# A nanobody against a Thermus YceI-like protein

The starting design is a nanobody (VHH) for which modelling finds no dependable placement on its target, the lipid/polyisoprenoid-binding YceI-like domain-containing protein from Thermus. Nothing here was assayed: all structures and all effects on binding are predictions from a model.

Target: MRALWVWMAVFSTLALAQTFEVASGEARYRVREELLGVGVADAVGATKAVTGRVVLKGPEAQGEFVVDLRELRSDQARRDNYLRQNTLQTDRFPTATFRPKRVEGLPNPLPRQGRYPVRVVGDLTLRDVTQEVVWEGEAVFGEEVRVSLKTEFPFERFRLVQPRVPVVLGVENRIRLEVELTLRRL

Starting design: QVQLQESGGGLVQPGGSLRLSCTASESIFRHGDMGWYRQISGKERELVARISKDGSKTDYSDSVKGRFTITRDNTKNTVYLQMNSLKRGDTAVYYCNARLDSPIYTIQIWGQGTQVTVSS

Modelled complex:
């Protein structure tokens, strides 16, 4: 009787997995620069072309999120073309992918409601480079789950080249990525 | 921090002449196509004349062709608009403009404007 209960307790606490799917989302890049005639400003581009799915089992995560980089848009069509052709080479590498490995800061079992600070650890692939990144932000549980996450890194971490063009006087060596997702339970 | 400075506006009789000047910083002037726009009261701002950064190409609106001449003096970082045979319809606020193009950006910088009034 004691051995059976131990097995049932261990099985019950470890076995529950829940799948979440992107219902909608937005992914953004943000880079600070100094421009001739303008001063310091953020270059910001965004897309809603975010899809994916994750299975959570306690803090362990398995799945994939995909962003279509060809759909990135900013306030400058020339920047968008430059990024597609030079920086990201989206003809060869049309997507960014993120494979989560762990989610920290959530209750186990997962909550039905509430606001929780979270850290998401996983592998980000940009072009032909894969690096582990840590996303920090917040998850809000309700009928759906809303997630707001940020991460940052220098250009060279993904072998990205800072643009050196007229008008751009300087570029901060810090790429900030921001993502906001609405996830549905499956 | 970076400015376009216009001068030379004023009151003139029909058929008269004025010369507008616009001085820019060296960095703006070296990288910029320079131009003049005007805003006639009650209308949208419209192109008057434009000159490329290397001086090889000029463009004029049809309403001013043959009467206005745009030139640039790279030693003074100054663009000029010589306005001849002025008409009452030329009455407007005239704005200097610099257009900075690069592979990543198109940026326009505007002056404060100078009033030109053609009246008897």
């Amino acid at each position: 009787m004691r051995a059976l209960w131990v097995w049932m307790a261990v099985f019950s606490t470890l076995a529950l997995a829940q799948t979440f799917e992107v219902a909608s989302g937005e992914a953004r890049y943000r880079v600070r620069e100094e421009l001739l005639g303008v001063g310091v400003a953020d270059a910001v581009g965004a897309t809603k072309a975010v899809t994916g799915r994750v299975v959570l089992k306690g803090p362990e995560a398995q799945g994939e999120f995909v962003v279509d980089l060809r759909e990135l848009r900013s306030d400058q069509a020339r920047r968008d073309n430059y990024l597609r052709q030079n920086t990201l080479q989206t003809d060869r590498f049309p997507t960014a992918t993120f494979r989560p490995k762990r989610v920290e800061g959530l209750p186990n079992p997962l909550p039905r409601q509430g606001r929780y600070p979270v850290r998401v650890v996983g592998d980000l692939t940009l072009r032909d480079v894969t690096q582990e990144v840590v996303w920090e932000g917040e998850a809000v549980f309700g009928e759906e789950v809303r997630v707001s996450l940020k991460t940052e890194f220098p250009f060279e971490r993904f072998r990205l080249v800072q643009p050196r063009v007229p008008v751009v006087l300087g570029v901060e060596n810090r790429i900030r990525l921001e993502v906001e997702l609405t996830l549905r339970r499956l | 921090q970076v400015q376009l400075q216009e001068s030379g506006g004023g009151l003139v009789q029909p058929g008269g002449s004025l010369r507008l000047s616009c001085t820019a910083s060296e960095s703006i002037f070296r990288h910029g196509d320079m131009g003049w726009y005007r805003q006639i009261s009650g209308k949208e701002r419209e192109l008057v004349a434009r000159i490329s950064k290397d001086g090889s190409k000029t463009d004029y609106s049809d309403s001013v062709k043959g009467r206005f001449t745009i030139t640039r003096d790279n030693t003074k970082n100054t663009v000029y608009l010589q306005m001849n045979s002025l008409k009452r319809g030329d009455t407007a606020v005239y704005y200097c403009n610099a257009r900075l193009d690069s592979p990543i950006y198109t940026i326009q910088i505007w002056g404060q404007g100078t009033q030109v009034t053609v009246s008897s």

Residues are numbered sequentially along each chain, not by an antibody scheme. Substitutions are always in the binder, and the target's residues are marked as such. Each variant is built on and compared with the parent, the best design up to that point.

## 1. Ser27Leu + Ser102Val + Tyr105Thr

How is predicted binding affected by Ser27Leu in CDR1 with Ser102Val + Tyr105Thr in CDR3?

Negatively. Two small polar side chains become hydrophobic and an aromatic ring is removed. Neither parent nor variant has a reliable pose, so contacts cannot explain the decline.

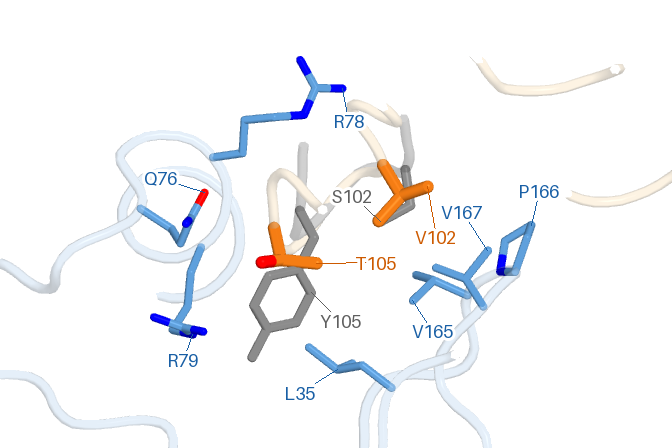
Tyr105Thr and Ser102Val near target Gln76, Arg78 and Val167, with old side chains gray, new ones orange and target residues blue. Each close-up shows one of several predicted models, with close polar atoms joined by dashes; the text counts only contacts that most of the models share.

## 2. Asp101Glu + Ser102Phe + Tyr105Asp

Is Asp101Glu + Ser102Phe + Tyr105Asp likely to make the binder stickier toward the target?

No, likely less sticky. CDR3 gets a longer acid at 101, a ring at 102 and an acid in place of the ring at 105. The placement stays uncertain, leaving no contacts to interpret.

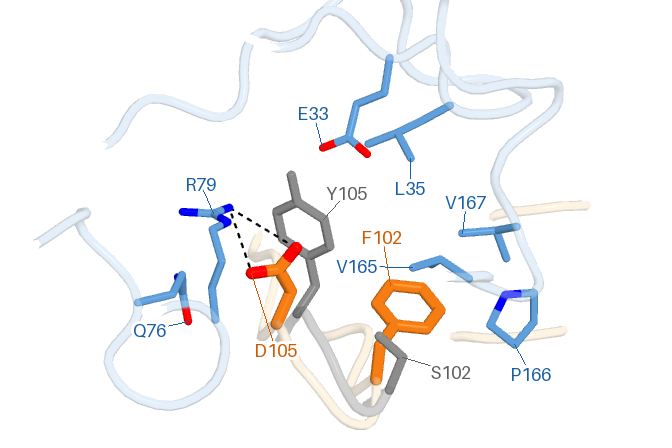
Tyr105Asp and Ser102Phe, shown with target Glu33, Arg79 and Val167.

## 3. Ser102Asp + Thr106Val

Which direction does predicted binding move with Ser102Asp + Thr106Val?

Sharply upward, and this variant becomes the parent. A well-defined pose appears. Asp102 lies against the target's Val165–Pro166–Val167 loop and hydrogen-bonds to the backbone of Val167, while its own backbone bonds to target Arg78. Val106 rests against the same arginine.

A carboxylate is a good partner for an exposed backbone NH, so Asp102 may pin CDR3 to this loop, though the two substitutions are not tested separately.

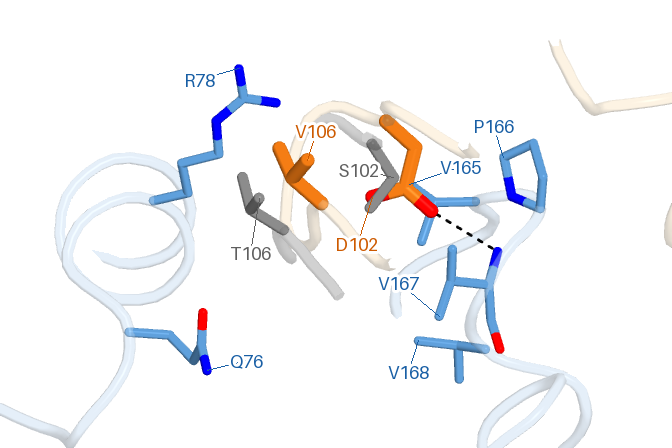
Ser102Asp and Thr106Val, shown with target Arg78, Val165, Pro166 and Val167.

## 4. Ser27Gln + Tyr105Ser

What does Ser27Gln + Tyr105Ser do to predicted binding?

It weakens it greatly, and the pose is no longer reliable. In the parent, Ser27 only grazes target Leu36. Tyr105 hydrogen-bonds to target Glu33 and Arg79 and nestles among target Leu35, Gln76, Arg79, Val167 and Val168. Serine is probably too small and polar for that largely hydrophobic spot, but Gln27 may share the blame.

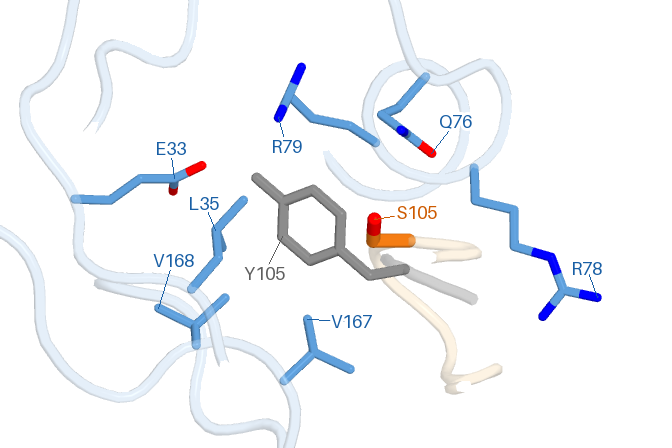
Tyr105Ser, shown with target Glu33, Leu35, Arg79 and Val168.

## 5. His31Tyr + Asp102Ser + Tyr105Asn

Should His31Tyr + Asp102Ser + Tyr105Asn make the binder stickier?

No, it is likely far less sticky, and its placement becomes uncertain. A larger ring replaces CDR1's His31, which lay against target Pro166. Position 102 loses its carboxylate, and polar asparagine replaces the tyrosine beside target Val167 and Val168. Any of these could contribute.

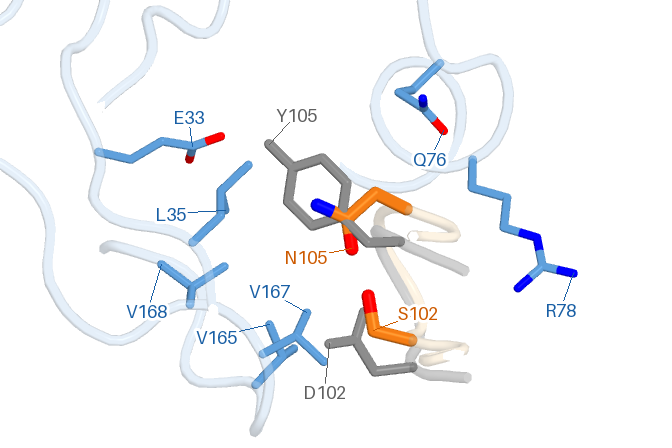
Tyr105Asn and Asp102Ser, shown with target Glu33, Arg78, Val167 and Val168.

## 6. Ser27Thr + Asp102Ser + Tyr105Thr

Which way is binding expected to move with Ser27Thr + Asp102Ser + Tyr105Thr?

Steeply downward, with no settled pose. The change at 27, at the edge of the interface by target Leu36, is mild. The likelier cause is altering both Asp102 and Tyr105, which together grip the target loop around Val167.

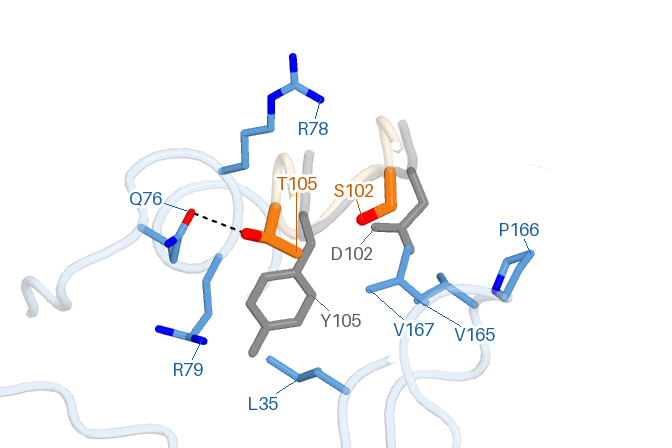
Tyr105Thr and Asp102Ser, shown with target Gln76, Arg78, Pro166 and Val167.

## 7. Asp101Val + Ile104Met + Val106Asp

How is modelled binding affected by Asp101Val + Ile104Met + Val106Asp?

Positively, and all three substitutions are carried forward. Position 101 trades a salt bridge with target Arg78 for packing against it. Met104 keeps isoleucine's contacts with target Arg79, Tyr82, Pro163 and Val165, and adds a backbone-to-backbone hydrogen bond with Arg79. Asp106 gives up valine's contact with target Arg78, but its backbone bonds to target Gln76.

Elsewhere, binder Ile28 reaches target Gly37, while some CDR3 packing on target Val167 and Arg79 is lost. Flexible, unbranched methionine may let the backbone settle closer, but no single substitution can be credited. The salt bridge, at least, appears dispensable.

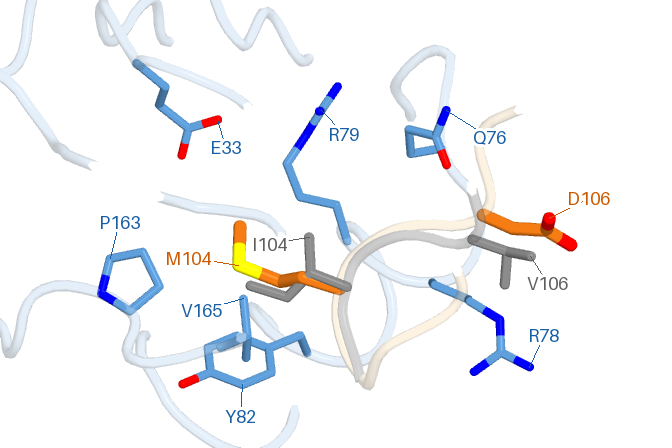
Ile104Met and Val106Asp, shown with target Gln76, Arg79, Tyr82 and Pro163.

## 8. Asp102Ser + Pro103Ala + Met104Arg

Is Asp102Ser + Pro103Ala + Met104Arg likely to tighten the binder's hold?

No, the predicted hold is much weaker, although the pose remains defined. Ser102 bonds to the backbone of target Pro166 instead of Val167. Ala103 still touches target Tyr82, but both new residues lose contact with target Val165.

Arg104 gains a salt bridge with target Glu33, yet also brings its positive charge close to target Arg79. That repulsion and the thinner packing on Val165 plausibly outweigh the new ion pair.

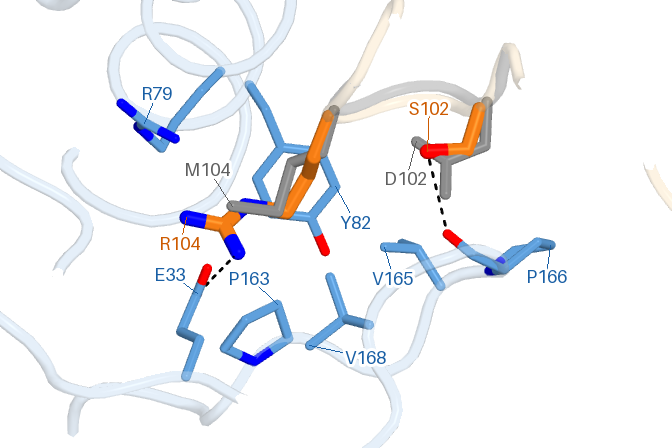
Met104Arg and Asp102Ser, shown with target Glu33, Arg79, Val165 and Pro166.

## 9. Ser27Thr + Leu100Phe + Tyr105Phe

In which direction does Ser27Thr + Leu100Phe + Tyr105Phe push predicted binding?

Far downward. Thr27 and Phe100 touch target Leu36, as their predecessors did. Phe105 keeps the ring's packing and adds contact with target Arg79, but lacks the hydroxyl that bonded to target Glu33 and Arg79.

CDR1 also loosens: Ile28 leaves target Leu36 and Gly37, and His31 leaves target Pro166. Extra bulk around Leu36 may push this loop away, though that effect cannot be separated from the loss of the hydroxyl.

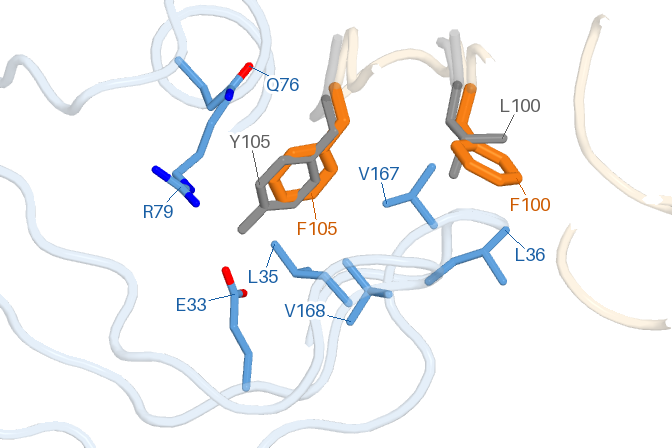
Tyr105Phe and Leu100Phe, shown with target Glu33, Leu36 and Arg79.

## 10. Pro103Gly + Tyr105Phe

How does predicted binding respond to Pro103Gly + Tyr105Phe?

Very negatively, and the model can no longer place the binder reliably. Pro103 sat against target Tyr82 and Val165. Glycine removes that surface and frees the backbone, which may leave CDR3 too floppy. Phe105 was compatible with a defined pose in the previous variant, casting some suspicion on the glycine.

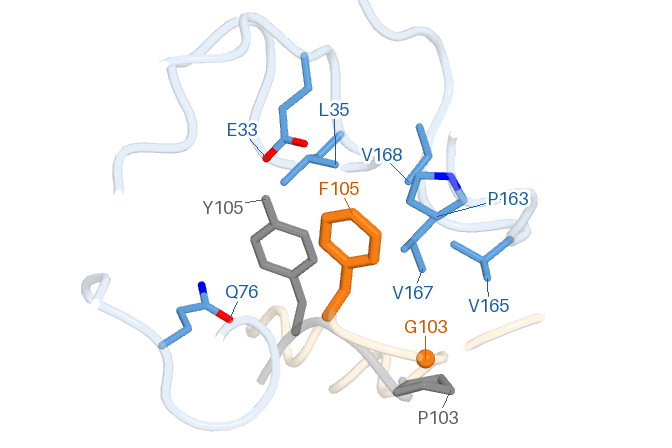
Tyr105Phe and Pro103Gly, shown with target Glu33, Leu35, Pro163 and Val165.

## 11. Tyr105Val

Is Tyr105Val likely to make the binder stickier?

No, binding is likely about unchanged, and the parent keeps Tyr105. Valine loses the hydrogen bonds to target Glu33 and Arg79 and the contact with target Leu35, but still packs against target Gln76, Val167 and Val168.

Neighbours seem to compensate: binder Leu100 and Ile107 now touch target Val167, and Asp102 bonds to the backbone of target Val168. The tyrosine's hydrogen bonds therefore look optional, and their loss alone is a poor explanation for the two Phe105 results.

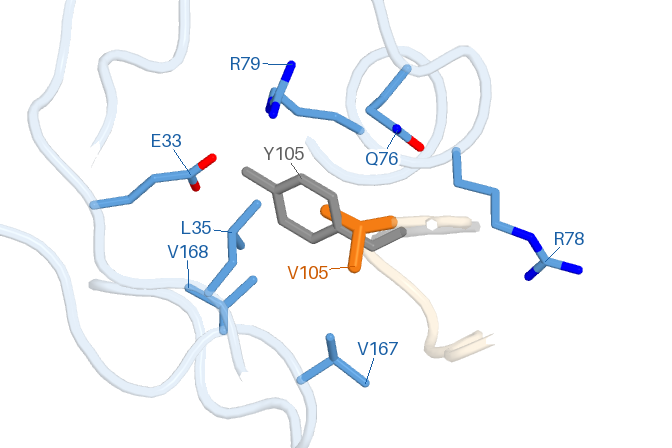
Tyr105Val, shown with target Glu33, Gln76, Val167 and Val168.

## 12. Asp102Val + Tyr105Thr + Ile109Leu

Where does predicted binding go with Asp102Val + Tyr105Thr + Ile109Leu?

A long way down, and the pose becomes uncertain. Valine's side chain cannot make Asp102's hydrogen bond to the backbone of target Val167. Threonine resembles the tolerated valine at 105 in shape but is more polar, and Leu109 reshapes a side chain that touched target Gly37. The change at 102 is a plausible cause, though not an isolated one.

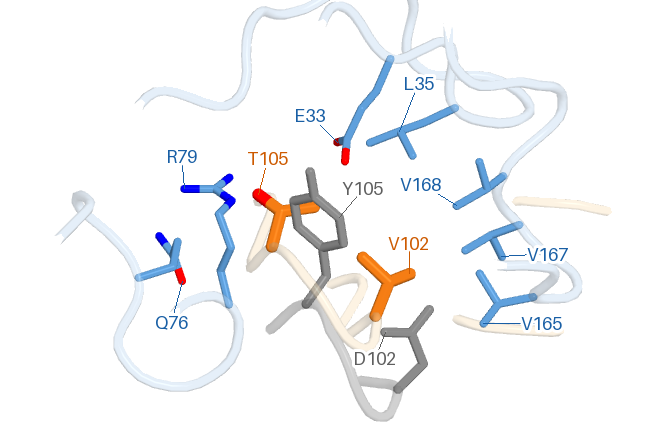
Tyr105Thr and Asp102Val, shown with target Gln76, Val165, Val167 and Val168.

## 13. His31Leu

What effect is His31Leu expected to have on binding?

A positive one, and this variant becomes the parent. Histidine touched target Leu36 and Pro166, whereas leucine touches only Pro166. The gain belongs to this substitution alone, but the contacts do not account for it. A nonpolar side chain may simply suit the proline ring better than a polar imidazole does.

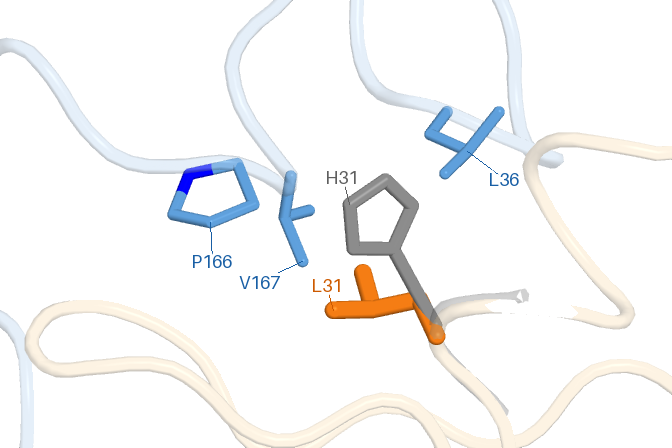
His31Leu, shown with target Leu36, Pro166 and Val167.

## 14. Ile28His + Asp102Leu + Pro103Met

Would Ile28His + Asp102Leu + Pro103Met be expected to make the binder stickier?

No, far less sticky, with no trustworthy pose. His28 puts a polar ring where isoleucine lay against target Leu36 and Gly37. Leu102 has no side-chain group to bond with the target backbone, and Met103 replaces the rigid proline beside target Tyr82 and Val165. Their separate costs are unknown.

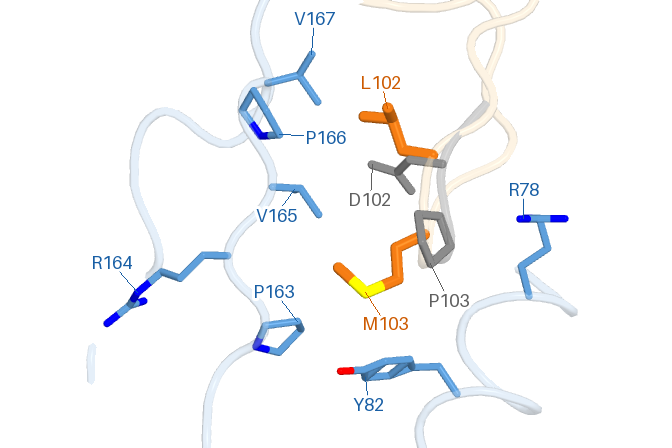
Asp102Leu and Pro103Met, shown with target Arg78, Tyr82, Val165 and Val167.

## 15. Pro103Asp

Which direction does modelled binding move with Pro103Asp?

Nowhere much; it stays about flat, and the parent keeps Pro103. Aspartate still touches target Tyr82 but loses target Val165, while binder Ile107 gains contact with target Val167. Proline is thus not required here, and its removal alone is unlikely to explain the earlier multi-site declines.

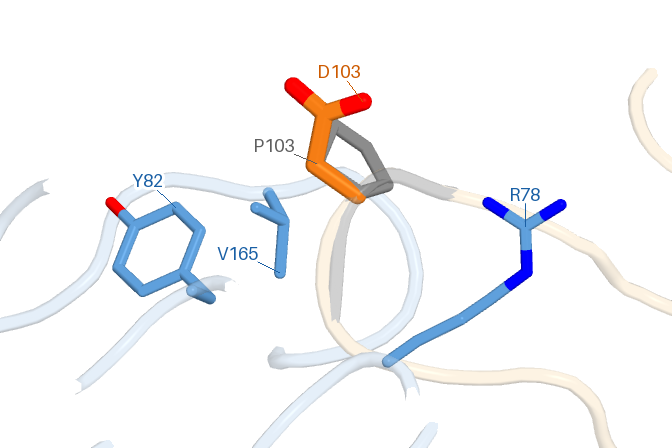
Pro103Asp, shown with target Arg78, Tyr82 and Val165.

## What this target wants from a binder

The best design is variant 13, which differs from the start by His31Leu + Asp101Val + Ser102Asp + Ile104Met + Thr106Asp. It has a confidently modelled interface and far better predicted binding than the start.

Final design: QVQLQESGGGLVQPGGSLRLSCTASESIFRLGDMGWYRQISGKERELVARISKDGSKTDYSDSVKGRFTITRDNTKNTVYLQMNSLKRGDTAVYYCNARLVDPMYDIQIWGQGTQVTVSS

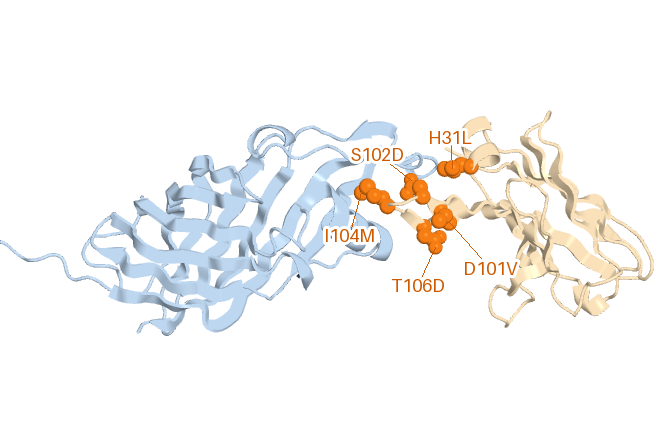
The final complex, with the target pale blue, the binder pale orange and the side chains that differ from the start as orange spheres.

The predictions favor a CDR3 that bridges the target's Gln76–Tyr82 stretch and its Pro163–Val168 loop, combining hydrophobic packing with hydrogen bonds that involve backbone atoms. At 102 they favor aspartate, bonded to the backbone of target Val167. Every variant that replaces it fares much worse, though always with other substitutions present. Val101, Met104 and Asp106 are favored as a set, meeting target Arg78, Arg79 and Gln76 respectively.

Position 105 accepts tyrosine or valine against target Val167 and Val168, and 103 accepts proline or aspartate against target Tyr82. In CDR1, the predictions favor leucine at 31 against target Pro166. Binder Ser27, Ile28, Leu100, Ile109 and framework Gln3 complete the interface around target Leu36 and Gly37.

The changes to avoid, all inferred from combined substitutions, are losing Asp102, small polar residues at 105, glycine at 103, a positive charge at 104 beside target Arg79, and added bulk around target Leu36.